The target was an AAA family ATPase from Litoribacter, possibly a single domain of it.

Target sequence: MLIMVSGLPGTGKSYFASRLSQRLGAVYINSDAVRRELGAMGKYTDEVKYTVYEEMFHRCKIALKAGKCVVADATFHKKKNREAFILWTRNNNIPIIILEVFASEEIIRKRLSKPRTYSEADWDVYLKLKDEREPFEVKHQKLESSSNNINFMLEKAHHIIEASHEYKAN

Starting nanobody, numbered sequentially along the chain: QVQLVESGGGLVQAGGSLRLSCAASGIIDSKMAYAWYRQDPGKQRALVARIYGNGIALYDDSVKGRFTISRDNAKNTVHLQMNSLKPEDTAVYYCNAADFEKGAEYWGQGTQVTVSS

Predicted structure:
Amino acid sequence: MLIMVSGLPGTGKSYFASRLSQRLGAVYINSDAVRRELGAMGKYTDEVKYTVYEEMFHRCKIALKAGKCVVADATFHKKKNREAFILWTRNNNIPIIILEVFASEEIIRKRLSKPRTYSEADWDVYLKLKDEREPFEVKHQKLESSSNNINFMLEKAHHIIEASHEYKAN
Amino acid sequence: QVQLVESGGGLVQAGGSLRLSCAASGIIDSKMAYAWYRQDPGKQRALVARIYGNGIALYDDSVKGRFTISRDNAKNTVHLQMNSLKPEDTAVYYCNAADFEKGAEYWGQGTQVTVSS
């Protein structure tokens, strides 16, 4: 099963995704960590962004073919960067769940004013990515991040995942 | 649709060097990623190095500083320069090509590298 965790910077996406992967015993693949491993920190051209998603995709395929659960954590805000994941899982009869994490802009702005381990994003980057965002054209679920609600988010995600195991979808 | 042919394998003493080559033919896209994998007896193939269309390269930790992956888009060739070889580098080495948009992968037949003490 592939769990795609999407969200703009400052939404708490990576905190949620890392905790979800730990609960599931899933392979955790984070775009900012991959960017660092590629030596591409500070490089945000469309070509470099696309390469980060290419490497994430390779890692996802290897783990999914080995029968492991995967949590893929990136903004996934543009269709060209997420479409291959969706199409490949469908063509290989691998279940995919798309979780979009969001938060109020007040919360996002406060979070982005502080240093973060996996992200170089600030408020201006958030505004740019928000403007560039392309809606998902496929079934997906939204999860609100707020103060002190991580356990509620994890319980909701777990319920969504369990419900999907009883449902055969292409 | 894509065919990959490896060459350059063989027997070498520890501390020596080898250069693997991979010729790609068929329907080739400059955006394709190329990689070298290796397989120890009884194990699954493991990534050694990958190079993307934009020249970004990734290496397994065990080969960093000793191996260099490169590509020549004009000749559709990929190379793995292997320096300071160790007996632990003994394996069958496979060339791989991948198309992200199509989700497709292609493999060569493999070439044996043997590093003697």

All structures and binding outcomes here were predicted by a model, and none was measured.

The first mutant carried N54→S in CDR2 and E105→Y in CDR3. Binder N54 had touched target E47 and hydrogen-bonded to target T51, while E105 formed a salt bridge with target K65. The result was a looser predicted binder than the start, which remained the working design. S54 kept the same contacts, but Y105 traded the salt bridge for contact with target H58, and binder Y52 lost a hydrogen bond to the target backbone. Either loss may have mattered.

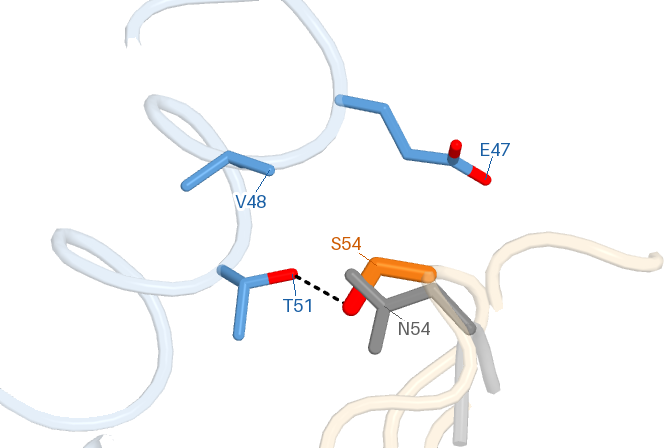
N54→S near target E47, V48 and T51, with the old side chain gray, the new one orange and target residues blue. Here and below, any dashes link polar atoms that lie close in one sampled model; the description keeps to bonds found in a majority of the models.

A98→S changed a CDR3 alanine that had grazed target H58. For this mutant, the interface was predicted to bind better, and it became the working design. The added hydroxyl hydrogen-bonded to H58, probably supplying a polar contact with little extra bulk.

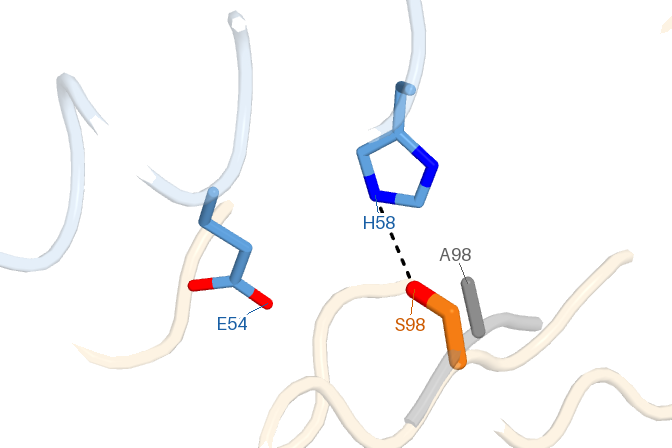
A98→S beside target E54 and H58.

R50→L in CDR2 came with F100→V in CDR3. Binder R50 had paired with target E55 and rested on H58, while F100 lay against target Y50, Y53, E54, F57, A84 and F85. With these substitutions, the predicted interaction was severely undermined, and both were dropped. The mutant could not be placed reliably on the target. Losing a broad aromatic contact and a salt bridge together was the likely cause.

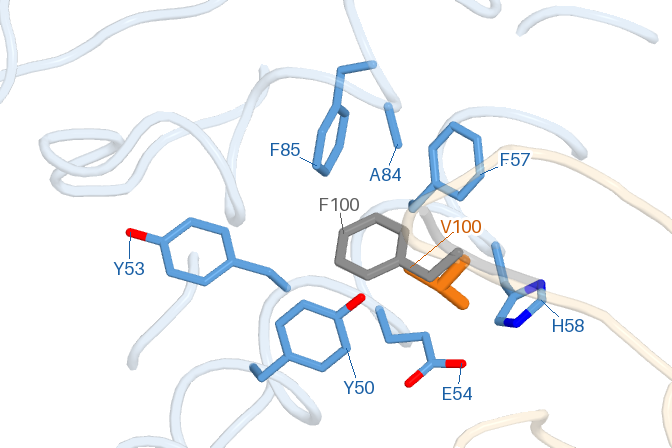
F100→V, laid onto the working design's pose, among target Y50, Y53, F57 and F85.

E101→A and G103→A altered CDR3, where E101 had brushed target Y50 and G103 had brushed target F57 and W88. The pair was favorable for predicted binding and was kept. The A101 backbone hydrogen-bonded to target Y50, and A103 settled against target A84, L87 and W88. A methyl group plausibly suited that nonpolar patch, though neither substitution was tested alone.

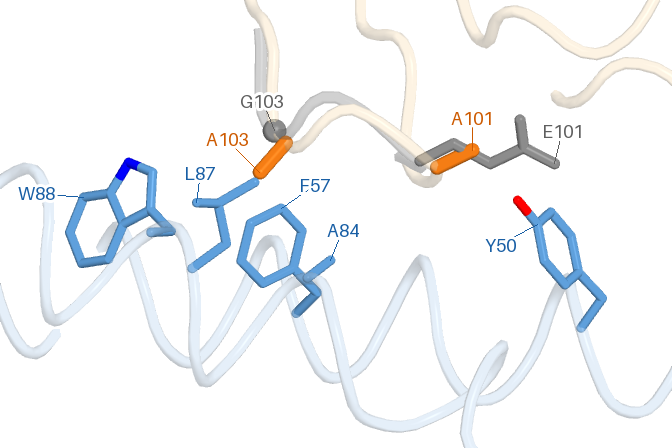
E101→A and G103→A with target Y50, F57, A84, L87 and W88.

L58→K in CDR2 was combined with S98→A. Binder L58 had lain against target L38 and E55, and S98 had hydrogen-bonded to target H58. Compared with the working design, the pair produced about equivalent predicted binding and was not adopted. K58 formed a salt bridge with target E55 but sat near the like charge of target R59. The H58 hydrogen bond and binder E105's salt bridge disappeared, so gains and losses may have cancelled.

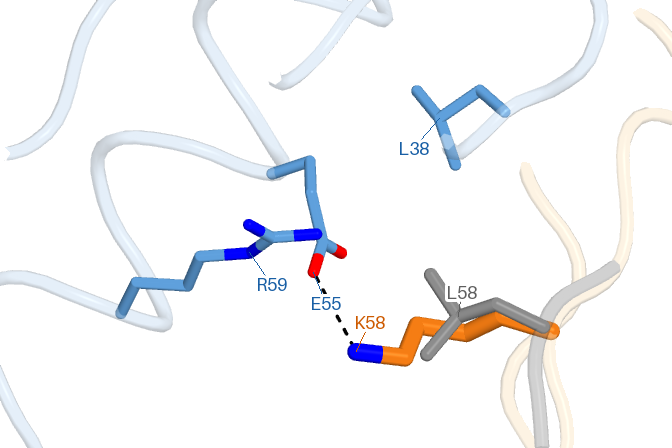
L58→K near target L38, E55 and R59.

L58→K was next paired with K31→I in CDR1, replacing the leucine on target L38 and E55 and a lysine that had grazed target E54. The resulting binder was predicted to be looser, and the working design stood. K58 again paired with E55 near target R59, while I31 found no steady partner and binder Y52 came off target H58. Removing a positive charge near acidic E54 may have contributed.

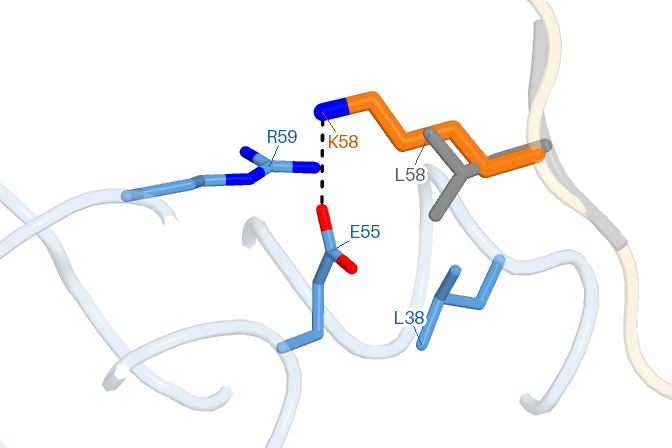
L58→K with target L38, E55 and R59.

Another mutant joined L58→K to A33→S in CDR1, replacing the same leucine and an alanine that had scarcely reached target E54. Its interface was predicted to bind better, and both substitutions were carried forward. S33 hydrogen-bonded to E54, and K58 formed a salt bridge with target E55 as binder R50 lost its own. Binder K31 and I56 gained contacts with target Y50 and T51, respectively. Since the other K58 mutants had not improved, the serine plausibly helped, although it was not isolated.

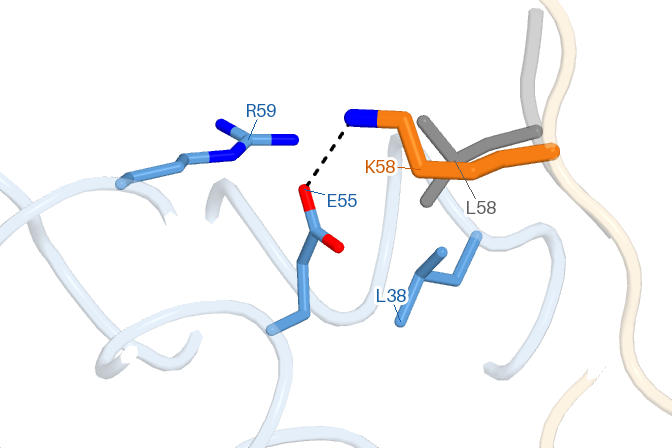
L58→K beside target L38, E55 and R59.

A103→Y and E105→Y placed two large rings in CDR3. A103 had nestled against target F57, A84 and L87, and E105 by now only skirted target K61 and K65. Due to these substitutions, the modelled interaction was greatly weakened, and neither was kept. Y103 touched A84 and L87 but lost the packing on F57, and Y105 made only glancing contacts. The patch facing binder position 103 may have been too tight for tyrosine.

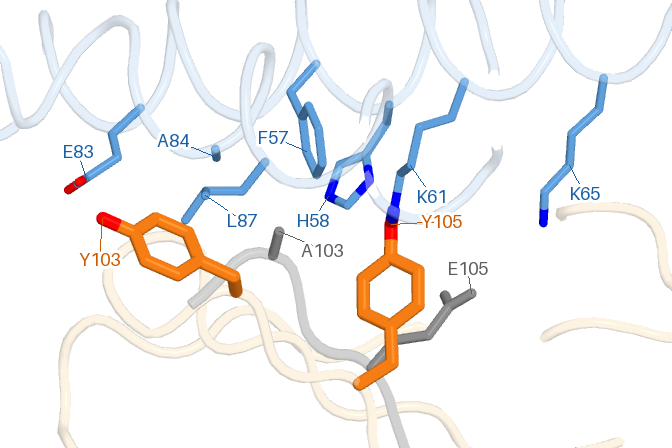
A103→Y and E105→Y near target F57, H58, K61, K65, A84 and L87.

R50→H and N54→Y replaced binder residues that had rested on target H58 and hydrogen-bonded to target T51, respectively. The combination was unfavorable for predicted binding and was set aside. H50 still touched H58, whereas Y54 lay against target E47 and Y50 without the T51 bond. The ring contacts perhaps failed to repay that loss.

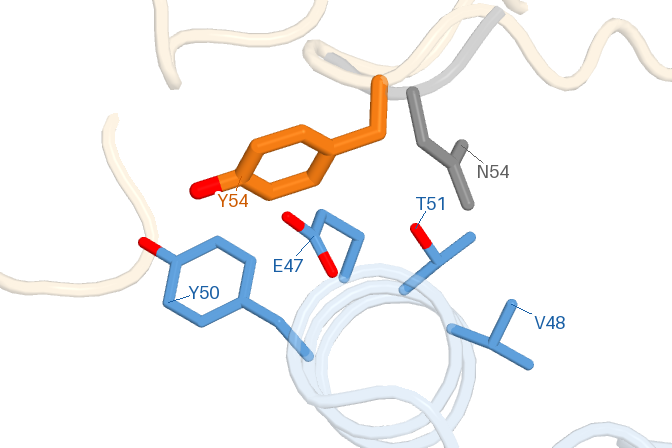
N54→Y among target E47, V48, Y50 and T51.

Y52→H changed a CDR2 tyrosine that had covered target T51, E54 and E55 and hydrogen-bonded to E55. Compared with the working design, it produced looser predicted binding, so tyrosine stayed. H52 hydrogen-bonded to both glutamates, but the E55 salt bridge passed from binder K58 to R50, and binder A101 lost its bond to target Y50. The smaller ring seemed to shift the surrounding interface at a net cost.

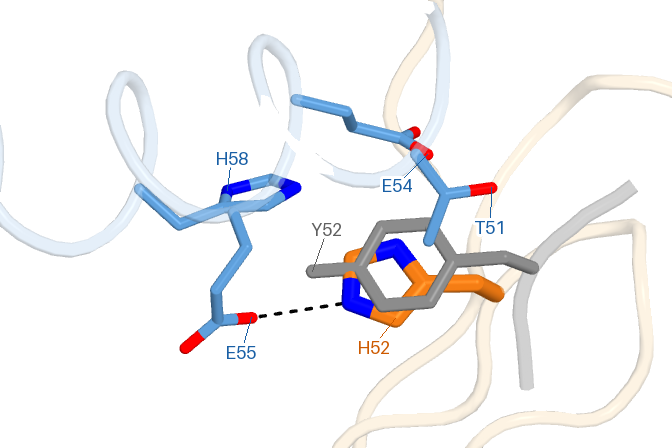
Y52→H against target T51, E54, E55 and H58.

Y52→H was then evaluated with S98→A, replacing that same tyrosine and a serine that now only grazed target E54 and H58. The result was a looser predicted binder than the working design and was discarded. A98 made the same faint contacts as serine, and the other changes matched those of Y52→H alone, suggesting that histidine was again responsible.

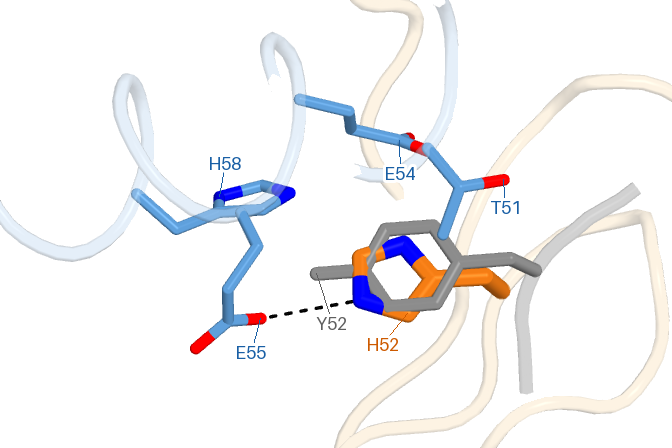
Y52→H with target T51, E54, E55 and H58.

A101→P altered the binder residue whose backbone had hydrogen-bonded to target Y50. For this mutant, the interface was predicted to bind about the same, and alanine was retained. Proline, which lacks a backbone NH, lost the bond but leaned on Y50, and binder E105 gained a salt bridge with target K61. These changes may have balanced.

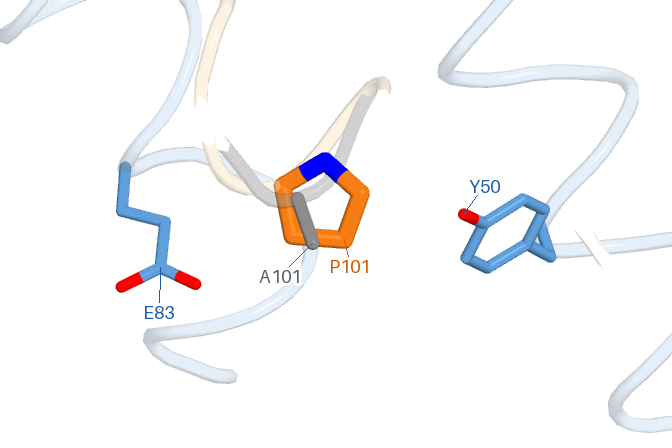
A101→P near target Y50 and E83.

N54→Q lengthened the binder amide that had hydrogen-bonded to target T51. The predicted interaction was essentially undisturbed, and the working design kept asparagine. Q54 preserved the bond and also rested against T51, suggesting that the site tolerated extra length when the polar group remained.

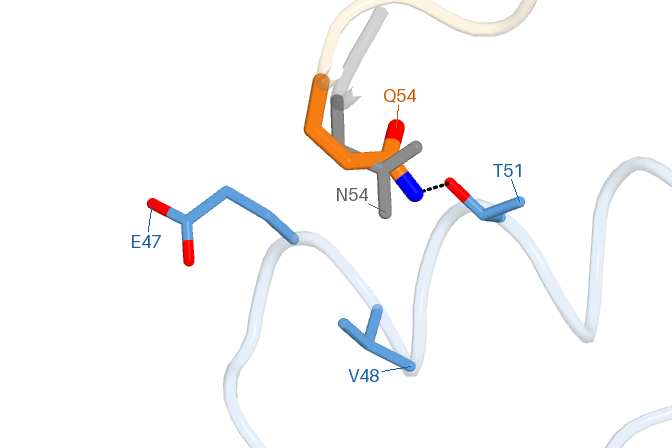
N54→Q beside target E47, V48 and T51.

K31→R was combined with A103→G. Binder K31 had lain on target Y50, and A103 on target F57, A84 and L87. The pair was unfavorable for computed binding and was dropped. R31 held the Y50 contact, but G103 only skimmed its patch, and binder I56 left target T51. The missing methyl group was the likelier cause.

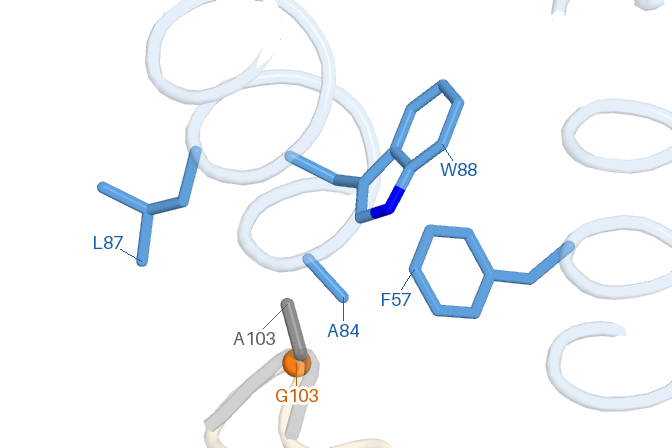
A103→G facing target F57, A84, L87 and W88.

R50→L and I56→Y changed CDR2, where R50 had touched target H58 and I56 had touched target L38 and T51. Compared with the working design, they produced looser predicted binding and were not kept. L50 hardly reached H58, and Y56 retained only L38. Binder S33 and A101 also lost their hydrogen bonds, so the disturbance apparently spread to the other loops.

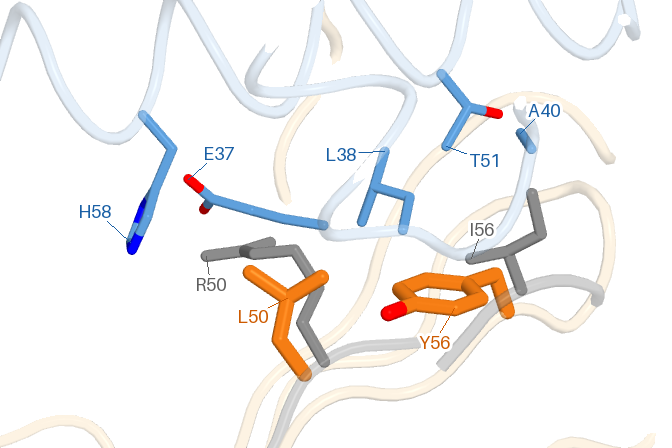
R50→L and I56→Y with target L38, T51 and H58.

The best design overall carried A33→S, L58→K, A98→S, E101→A and G103→A. It was predicted to bind far better than the start, with a confidently modelled interface.

Final sequence: QVQLVESGGGLVQAGGSLRLSCAASGIIDSKMSYAWYRQDPGKQRALVARIYGNGIAKYDDSVKGRFTISRDNAKNTVHLQMNSLKPEDTAVYYCNASDFAKAAEYWGQGTQVTVSS

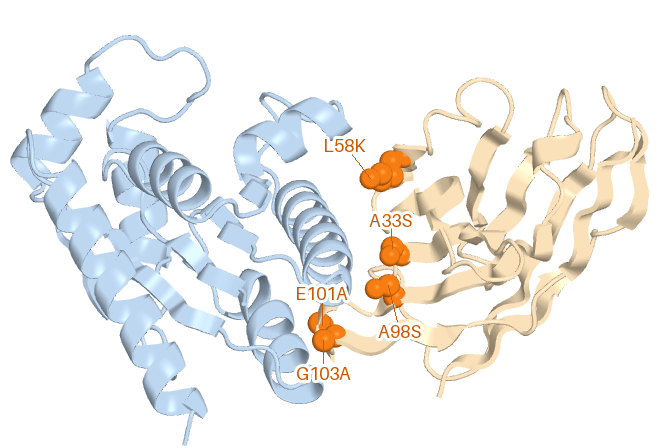
The final complex, with the target pale blue, the binder pale orange and side chains that differ from the start as orange spheres.

On this largely helical site, the predictions favored two aromatic anchors in the binder: F100 against target Y50, Y53, E54, F57, A84 and F85, and Y52 across target T51, E54 and E55. Small residues suited the nearby binder positions, with A103 on the nonpolar patch, alanine or proline at 101 beside target Y50, and S33 bonding to target E54. Binder S98 helped when introduced, although its hydrogen bond later faded.

In CDR2, the predictions favored an amide at 54 for target T51, I56 against target L38 and T51, and R50 on target H58. Binder K58 paired with target E55 but sat near target R59 and improved predicted binding only alongside S33. Lysine or arginine at binder position 31 reached target Y50. The predictions argued against histidine at binder position 52 and, on evidence from paired substitutions only, against shrinking F100, replacing R50, putting isoleucine at 31 or glycine at 103, or adding tyrosine at 54, 56, 103 or 105.